# Nanobody design against an EF-Tu-like domain

The target is a translation elongation factor EFTu-like domain-containing protein, possibly just one domain of it, with the sequence: MPEEKIGSVFDYFAKIGVAAVRIEEGTLRVGDTIHIKGHTTDFTQQVTSMQIEKQPVEEAKPGDEVGIKVEDRVRRGDKVYKVIE

The starting binder is a 125-residue nanobody (VHH): EVQLVESGGGLVQPGGSLRLSCAASGVTSPSRLMGWFRQAPGKGREFVATHLNVDGRYRTNYADSVKGRFTISRDNAGNSVYLQMNSLRAEDTAVYYCLFAEANPSVKYPQYEYWGQGTQVTVSS

Here is the predicted structure of the unmutated complex.
Amino acid sequence: MPEEKIGSVFDYFAKIGVAAVRIEEGTLRVGDTIHIKGHTTDFTQQVTSMQIEKQPVEEAKPGDEVGIKVEDRVRRGDKVYKVIE
Amino acid sequence: EVQLVESGGGLVQPGGSLRLSCAASGVTSPSRLMGWFRQAPGKGREFVATHLNVDGRYRTNYADSVKGRFTISRDNAGNSVYLQMNSLRAEDTAVYYCLFAEANPSVKYPQYEYWGQGTQVTVSS
Repeated sequence: MPEEKIGSVFDYFAKIGVAAVRIEEGTLRVGDTIHIKGHTTDFTQQVTSMQIEKQPVEEAKPGDEVGIKVEDRVRRGDKVYKVIE
Repeated sequence: EVQLVESGGGLVQPGGSLRLSCAASGVTSPSRLMGWFRQAPGKGREFVATHLNVDGRYRTNYADSVKGRFTISRDNAGNSVYLQMNSLRAEDTAVYYCLFAEANPSVKYPQYEYWGQGTQVTVSS
């Protein structure tokens, strides 16, 4: 399945299971499938919720720093890909 | 603590309609995302629709497979979300899950994501 790199993880809040992701390319929406991959990380999930600057959003664009609820642990530097289709 | 109660599922013939409801209690923020995901037998969870409220600004979004047939809405208080499902098809058969996601304005990246127990929708002749 084709994937586009859209950004990377720059922080992780373990107590609430939230990854802080910087969007570098493309557009990410609630409902998209993402693949998060790094040295110790490799899993796929749907985006179920996102927030920017303390507000829920349905869409994130390049330059945005977005909090994403994640199903598993992630680490700083992990790459985030959007699964196409 | 937010608690979600879903209702409105059932058995319906193709072409029929159903209205799903999800009532929330314990909500703490006026800015929130409300939505529906579904899971058919043997498949992963699939996005259906969202209703986003940020400071009184409202937006809706739909999966392509349901556009024009399903409508998401909310009550005036914003504590309930609804999914009106028209022109139902066999492929709409699934357990439908309600989602509420809200933010705590005291921190930058709070995620308070809550899910209902699911309600079964079966479209069969």

The site includes a strand surface bearing target Phe10, Phe13, Ala20 and Gly67, and a neighbouring stretch from Thr48 to Glu58 that is mostly loop. The nanobody meets it with all three CDRs and several framework residues. Numbering runs sequentially along each chain and follows no antibody scheme.

All structures and effects here are computed, not measured, with each effect resting on a model's assessment of the predicted interface. Every step mutates the baseline, the best design so far, and is compared with it.

## 1. Positions 107 and 109

Alanine in place of Val107, with glutamine in place of Tyr109, is predicted to impair binding. In CDR3, Val107 only grazes target Lys54, whereas Tyr109 lies against target Phe10, Phe13, Ala20, Glu65, Val66 and Gly67. Glutamine keeps none of this and merely brushes target Ile16, and a few contacts elsewhere also go. Losing the ring from a largely nonpolar patch is the likelier cause.

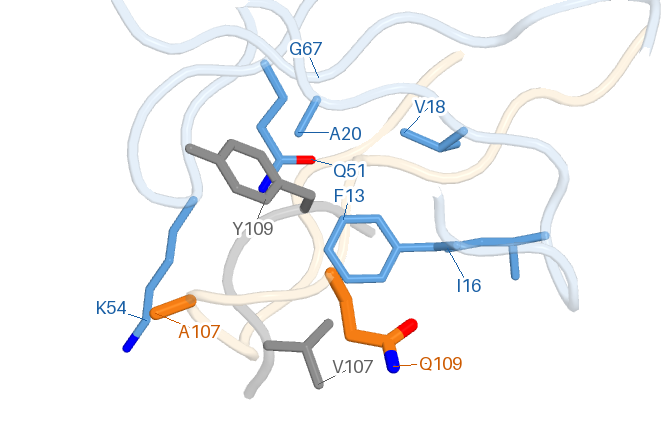
Gln109 and Ala107 near target Phe13, Ile16, Ala20 and Lys54, with old side chains gray, new ones orange and target residues blue. Only one of the repeated predictions is pictured each time, with dashes for its possible hydrogen bonds; the text goes by what most predictions agree on, which may be fewer bonds.

## 2. Positions 54 and 108

Proline in place of binder Val54 and tyrosine in place of Lys108 are predicted to impair binding severely. Val54, in CDR2, rests on target Gln55 and Pro56. Lys108, in CDR3, forms a salt bridge with target Glu65 and a backbone hydrogen bond with target Lys54. The variant cannot be placed reliably, and either proline's rigidity or the lost charge could be responsible.

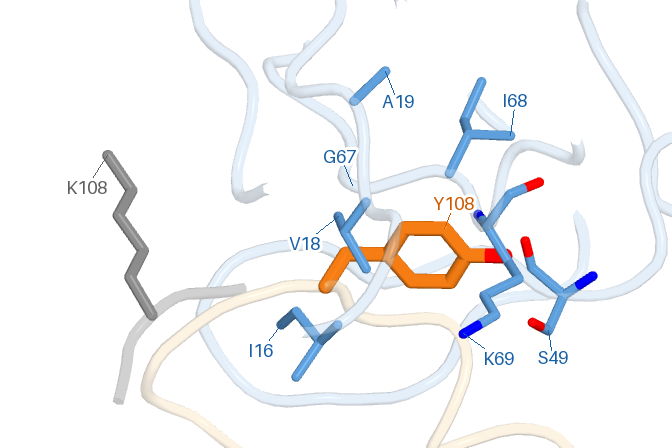
Tyrosine in place of Lys108, laid onto the earlier pose, with target Ile16, Val18, Gly67 and Lys69.

## 3. Positions 99 and 105

With isoleucine in place of Leu99 and phenylalanine in place of Pro105, binding is predicted to be greatly impaired. Leu99 normally sits against target Thr48, and the backbone of Pro105 hydrogen-bonds to target Lys54. No dependable complex emerges, perhaps because extra branching or bulk distorts CDR3.

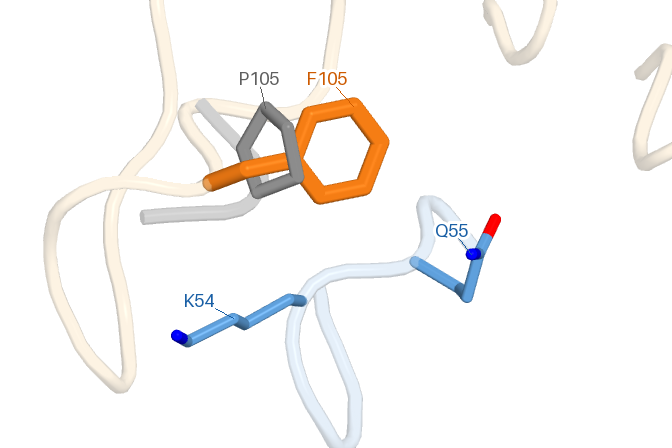
Phenylalanine in place of Pro105, beside target Lys54 and Gln55.

## 4. Positions 33 and 99

Threonine in place of Leu33, plus phenylalanine in place of Leu99, is predicted to impair binding sharply. The leucines, in CDR1 and CDR3, cover target Val30 and Thr48 respectively, and the variant's position on the target is uncertain. Threonine offers less nonpolar surface and phenylalanine needs more room, but their effects cannot be separated.

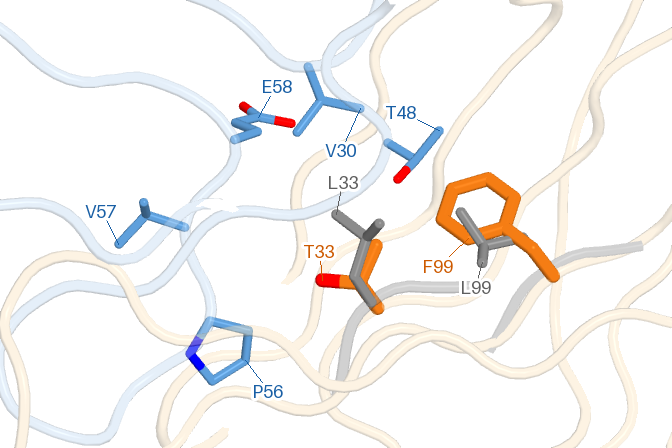
Thr33 and Phe99, laid onto the earlier pose, with target Val30, Thr48 and Pro56.

## 5. Positions 33 and 108

Aspartate in place of Leu33, with tyrosine in place of Lys108, brings a large predicted impairment of binding. No trustworthy arrangement is found. Aspartate would set a charge against nonpolar target Val30, and tyrosine cannot form the salt bridge to target Glu65. Tyr108 has now appeared in two poor variants, though never alone.

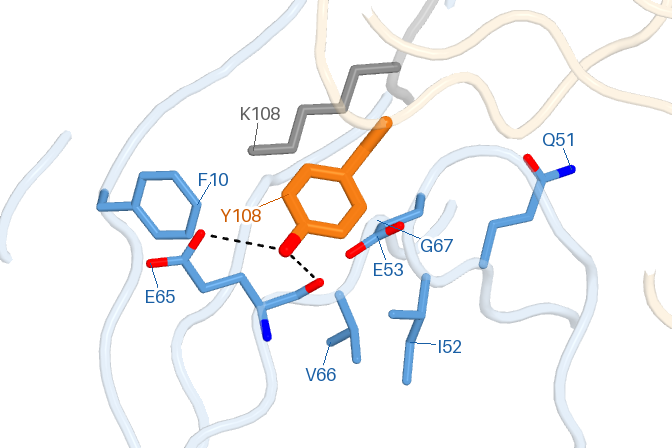
Tyrosine in place of Lys108, near target Gln51, Glu53 and Glu65.

## 6. Positions 108 and 109

Arginine in place of Lys108 and aspartate in place of Tyr109 are predicted to impair binding. The nanobody docks differently, with Arg108 just reaching target Glu71 and Asp109 making no consistent contact. Arginine preserves the positive charge, so suspicion falls mainly on aspartate, a poor match for the phenylalanine patch that Tyr109 covers.

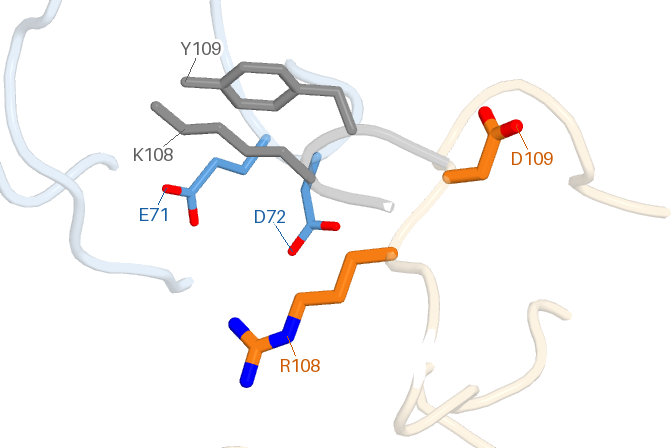
Asp109 and Arg108, with the old binder laid onto the new pose, near target Glu71 and Asp72.

## 7. Positions 52 and 113

Methionine in place of Leu52, alongside leucine in place of Glu113, is predicted to impair binding markedly. Leu52, in CDR2, lies along target Pro56, Val57 and Glu58. Glu113, in CDR3, hydrogen-bonds to target Thr48 and Ser49 and touches Lys69. The variant finds no convincing fit, plausibly because leucine cannot accept those hydrogen bonds, although methionine may contribute.

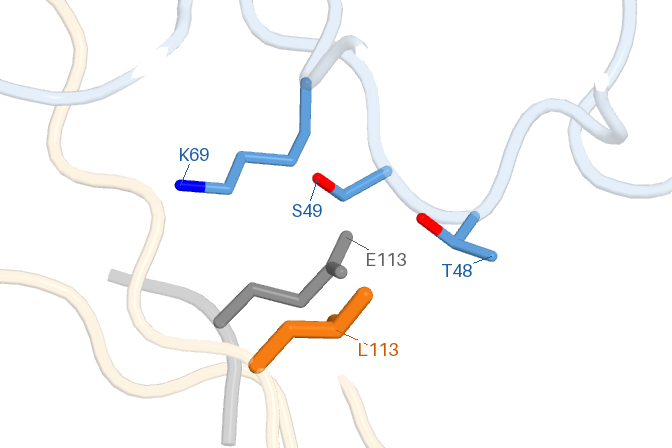
Leucine in place of Glu113, with target Thr48, Ser49 and Lys69.

## 8. Positions 105 and 110

Glycine in place of Pro105 and glutamine in place of Pro110 are predicted to improve binding. Position 105 gives up its hydrogen bond to target Lys54 and stays only in light contact, while position 110 keeps its backbone bond to target Gln51. Elsewhere, binder Asn61 gains a hydrogen bond to target Glu58. Removing two prolines may let CDR3 settle more comfortably. Both mutations enter the baseline.

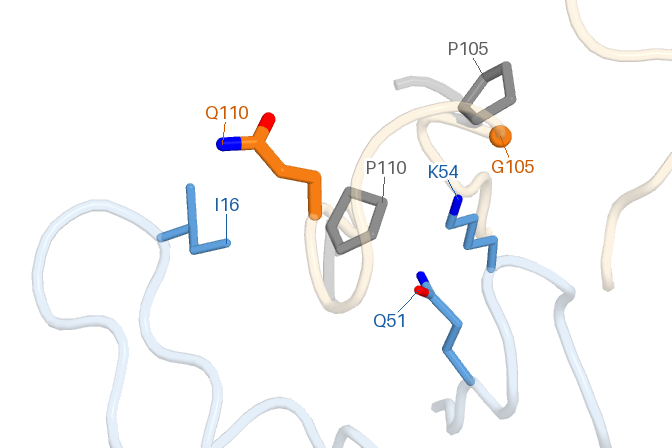
Gln110 and Gly105, with target Ile16, Gln51 and Lys54.

## 9. Positions 105 and 106

Alanine in place of Gly105, with arginine in place of Ser106, leaves predicted binding essentially unchanged. Alanine grazes target Lys54 as glycine does. Arg106 turns serine's light contact with that lysine into a backbone hydrogen bond, and binder Ala103 reaches target Gln55. These additions bring no net benefit, so the baseline stays.

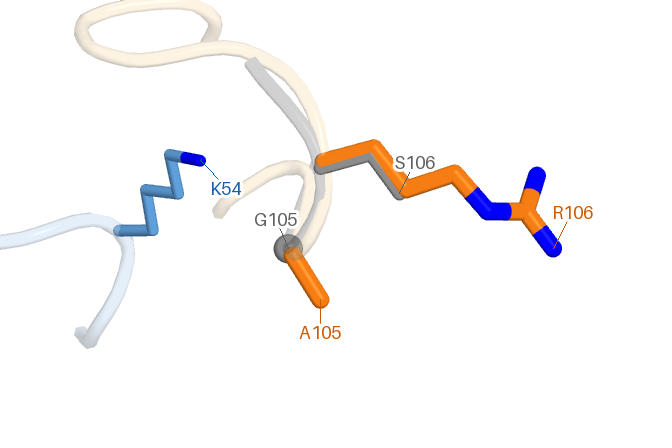
Arg106 and Ala105 beside target Lys54.

## 10. Positions 33 and 106

Isoleucine in place of Leu33 and phenylalanine in place of Ser106 are predicted to impair binding. Leu33 touches target Val30 and Ser49 in this baseline, and isoleucine keeps Ser49 but trades Val30 for Pro56. Phe106, like serine, hardly meets target Lys54. The altered packing or a large ring with little to cover could explain the decline.

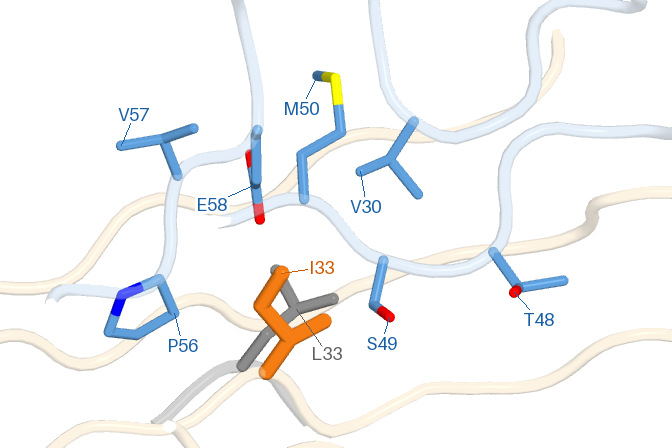
Isoleucine in place of Leu33, among target Val30, Ser49 and Pro56.

## 11. Positions 103 and 109

Serine in place of Ala103, with threonine in place of Tyr109, is predicted to impair binding heavily. Ala103, in CDR3, rests against target Gln51, while Tyr109 spans the phenylalanine patch and bonds to Gln51 through its backbone. The variant has no reliable placement. Threonine is probably too small for the patch, though serine may share the blame.

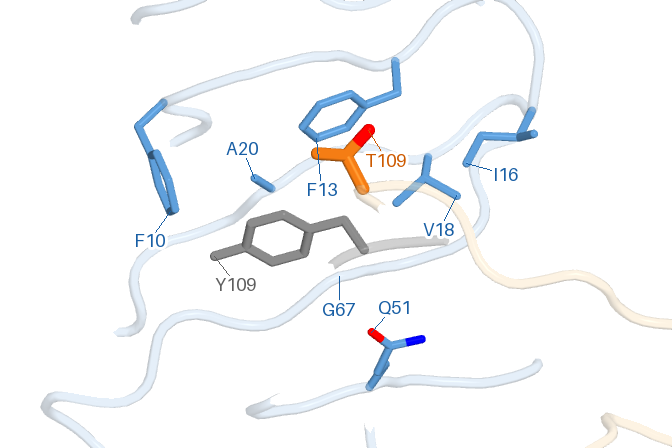
Threonine in place of Tyr109, laid onto the earlier pose, with target Phe10, Phe13, Ala20 and Gln51.

## 12. Positions 103 and 105

With glycine in place of Ala103 and leucine in place of Gly105, predicted binding is strongly impaired. Without alanine's methyl group, position 103 only skims target Gln51, Lys54 and Pro56, and binder Leu33 loses target Ser49. Leu105 does gain a backbone hydrogen bond to target Lys54. These modest changes do not fully explain so large a drop.

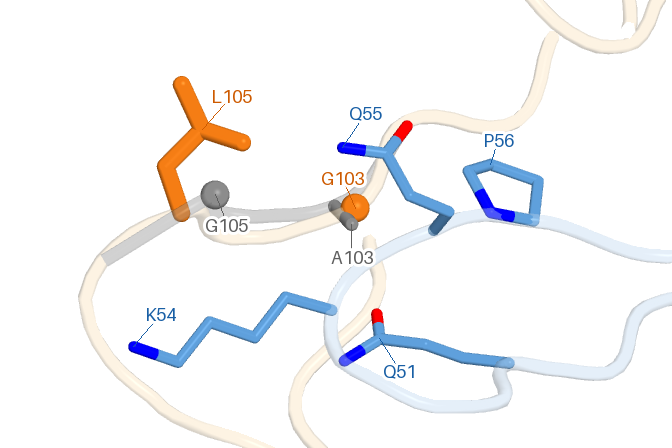
Gly103 and Leu105, with target Gln51, Lys54, Gln55 and Pro56.

## 13. Positions 109 and 111

Phenylalanine in place of Tyr109 and isoleucine in place of Gln111 are predicted to have little effect on binding. Phe109 still covers target Phe10, Phe13, Ala20 and Gly67, suggesting that the ring matters more than the hydroxyl. Gln111 touches target Val18, Gln51 and Lys69 and hydrogen-bonds to the Gly67 backbone. Isoleucine gives up that bond and lies against target Ser49, Met50, Gln51 and Pro56. Despite a few new contacts nearby, the exchange comes out even and is not kept.

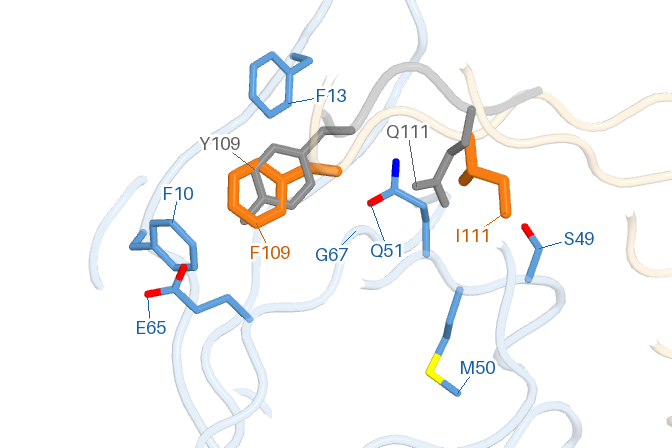
Phe109 and Ile111, with target Phe10, Phe13, Ser49, Met50 and Gln51.

## 14. Positions 109 and 111

Asparagine in place of Tyr109, with methionine in place of Gln111, is predicted to impair binding drastically. No credible complex shows what replaces the ring's packing or the bond to target Gly67. Since step 13 tolerates a nonpolar residue at 111, the missing ring is the more likely cause.

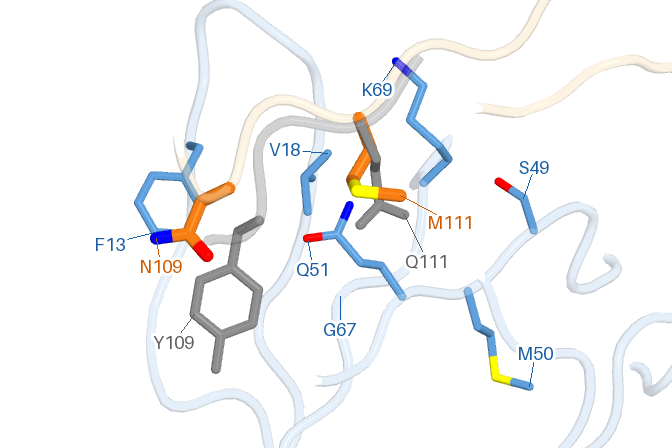
Asn109 and Met111, laid onto the earlier pose, with target Phe13, Val18, Gln51 and Gly67.

## 15. Positions 32 and 111

Tyrosine in place of Arg32 and leucine in place of Gln111 are predicted to improve binding. Position 32, in CDR1, only brushes target Pro56 before and after. Leu111 forgoes the bond to target Gly67 and nestles against Ser49, Met50, Gln51 and Ile68. Binder Ser31 and Gly105 gain hydrogen bonds to target Gln55 and Lys54, while Asn61 loses its bond and Lys108 loses a salt bridge to target Glu53.

Leucine may fit better than isoleucine, which does not reach target Ile68 in step 13, but Tyr32 could also help indirectly. Both mutations are carried forward.

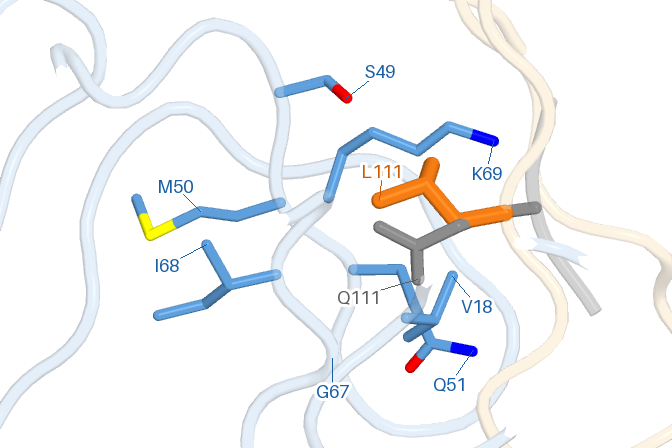
Leucine in place of Gln111, among target Ser49, Met50, Gln51 and Ile68.

## 16. Positions 59 and 106

Histidine in place of Arg59, with threonine in place of Ser106, makes no appreciable difference to predicted binding. The salt bridge from Arg59, in CDR2, to target Glu58 fades to a slight touch, and position 106 drifts from target Lys54. Neither contact appears essential, and the baseline is retained.

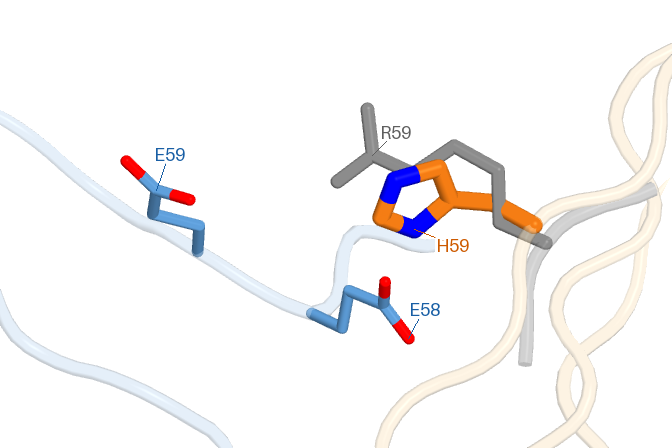
Histidine in place of Arg59, beside target Glu58 and Glu59.

## 17. Positions 107 and 110

Asparagine in place of Val107 and glycine in place of Gln110 are predicted to improve binding. Where valine grazes target Lys54, Asn107 lies against target Phe13. Gly110 loses glutamine's contact with target Ile16 but keeps the backbone hydrogen bond to Gln51. Binder Tyr109 regains its own backbone bond to Gln51, and Leu33 returns to target Ser49, while contacts with target Gln55 and Val66 lapse. Glycine's flexibility may let the loop close around Gln51, though neither mutation is tested alone. Both join the baseline.

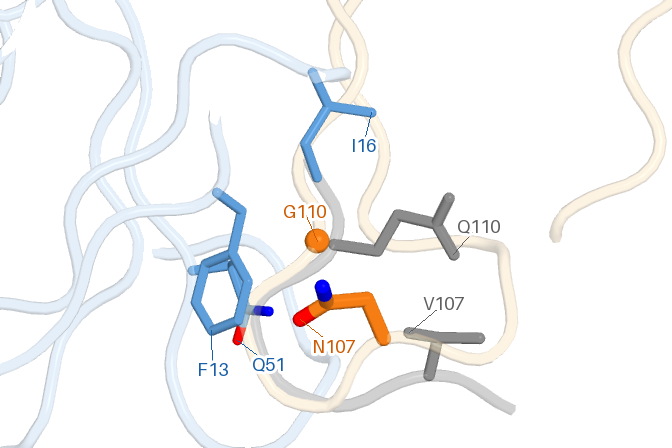
Gly110 and Asn107, with target Phe13, Ile16 and Gln51.

## The resulting design

The best design overall comes from step 17 and carries Tyr32, Gly105, Asn107, Gly110 and Leu111. Its interface is modelled with confidence, and its predicted binding is greatly improved over the start.

Final sequence: EVQLVESGGGLVQPGGSLRLSCAASGVTSPSYLMGWFRQAPGKGREFVATHLNVDGRYRTNYADSVKGRFTISRDNAGNSVYLQMNSLRAEDTAVYYCLFAEANGSNKYGLYEYWGQGTQVTVSS

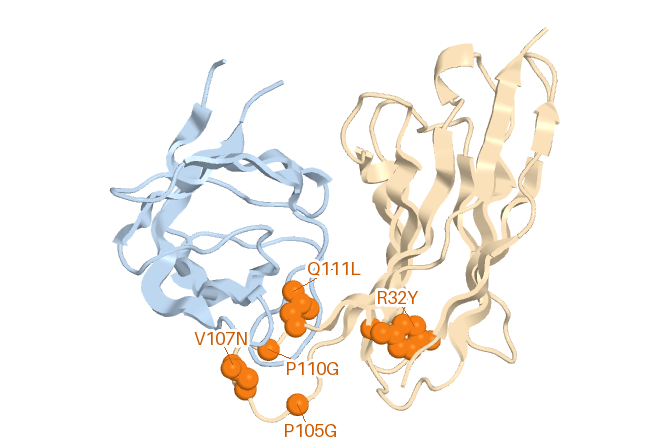
The final complex, with the target pale blue, the binder pale orange and side chains that differ from the start as orange spheres.

## What the predictions favor

CDR3 carries much of the interface. The predictions favor an aromatic ring at binder position 109, over target Phe10, Phe13 and Ala20, and leucine at 111, against target Ser49 to Gln51 and Ile68. They also favor flexibility around these residues, with glycine at 105 and 110 and the backbone of 108 to 110 hydrogen-bonding to target Gln51. Asn107 adds contact with target Phe13.

Binder Glu113 supplies hydrogen bonds to target Thr48 and Ser49, while Leu33, Leu52, Leu99 and Ala103 pack along the stretch from Thr48 to Glu58, supported by framework Phe37 and Trp115. Every variant that changes one of those five CDR residues, or Lys108, is predicted to bind less well, although always with a second mutation present. The salt bridge from Arg59 seems dispensable.

The clearest thing to avoid is a nonaromatic polar or charged residue at 109. Bulky hydrophobic side chains at 105 or 106 also appear only in variants with poorer predicted binding.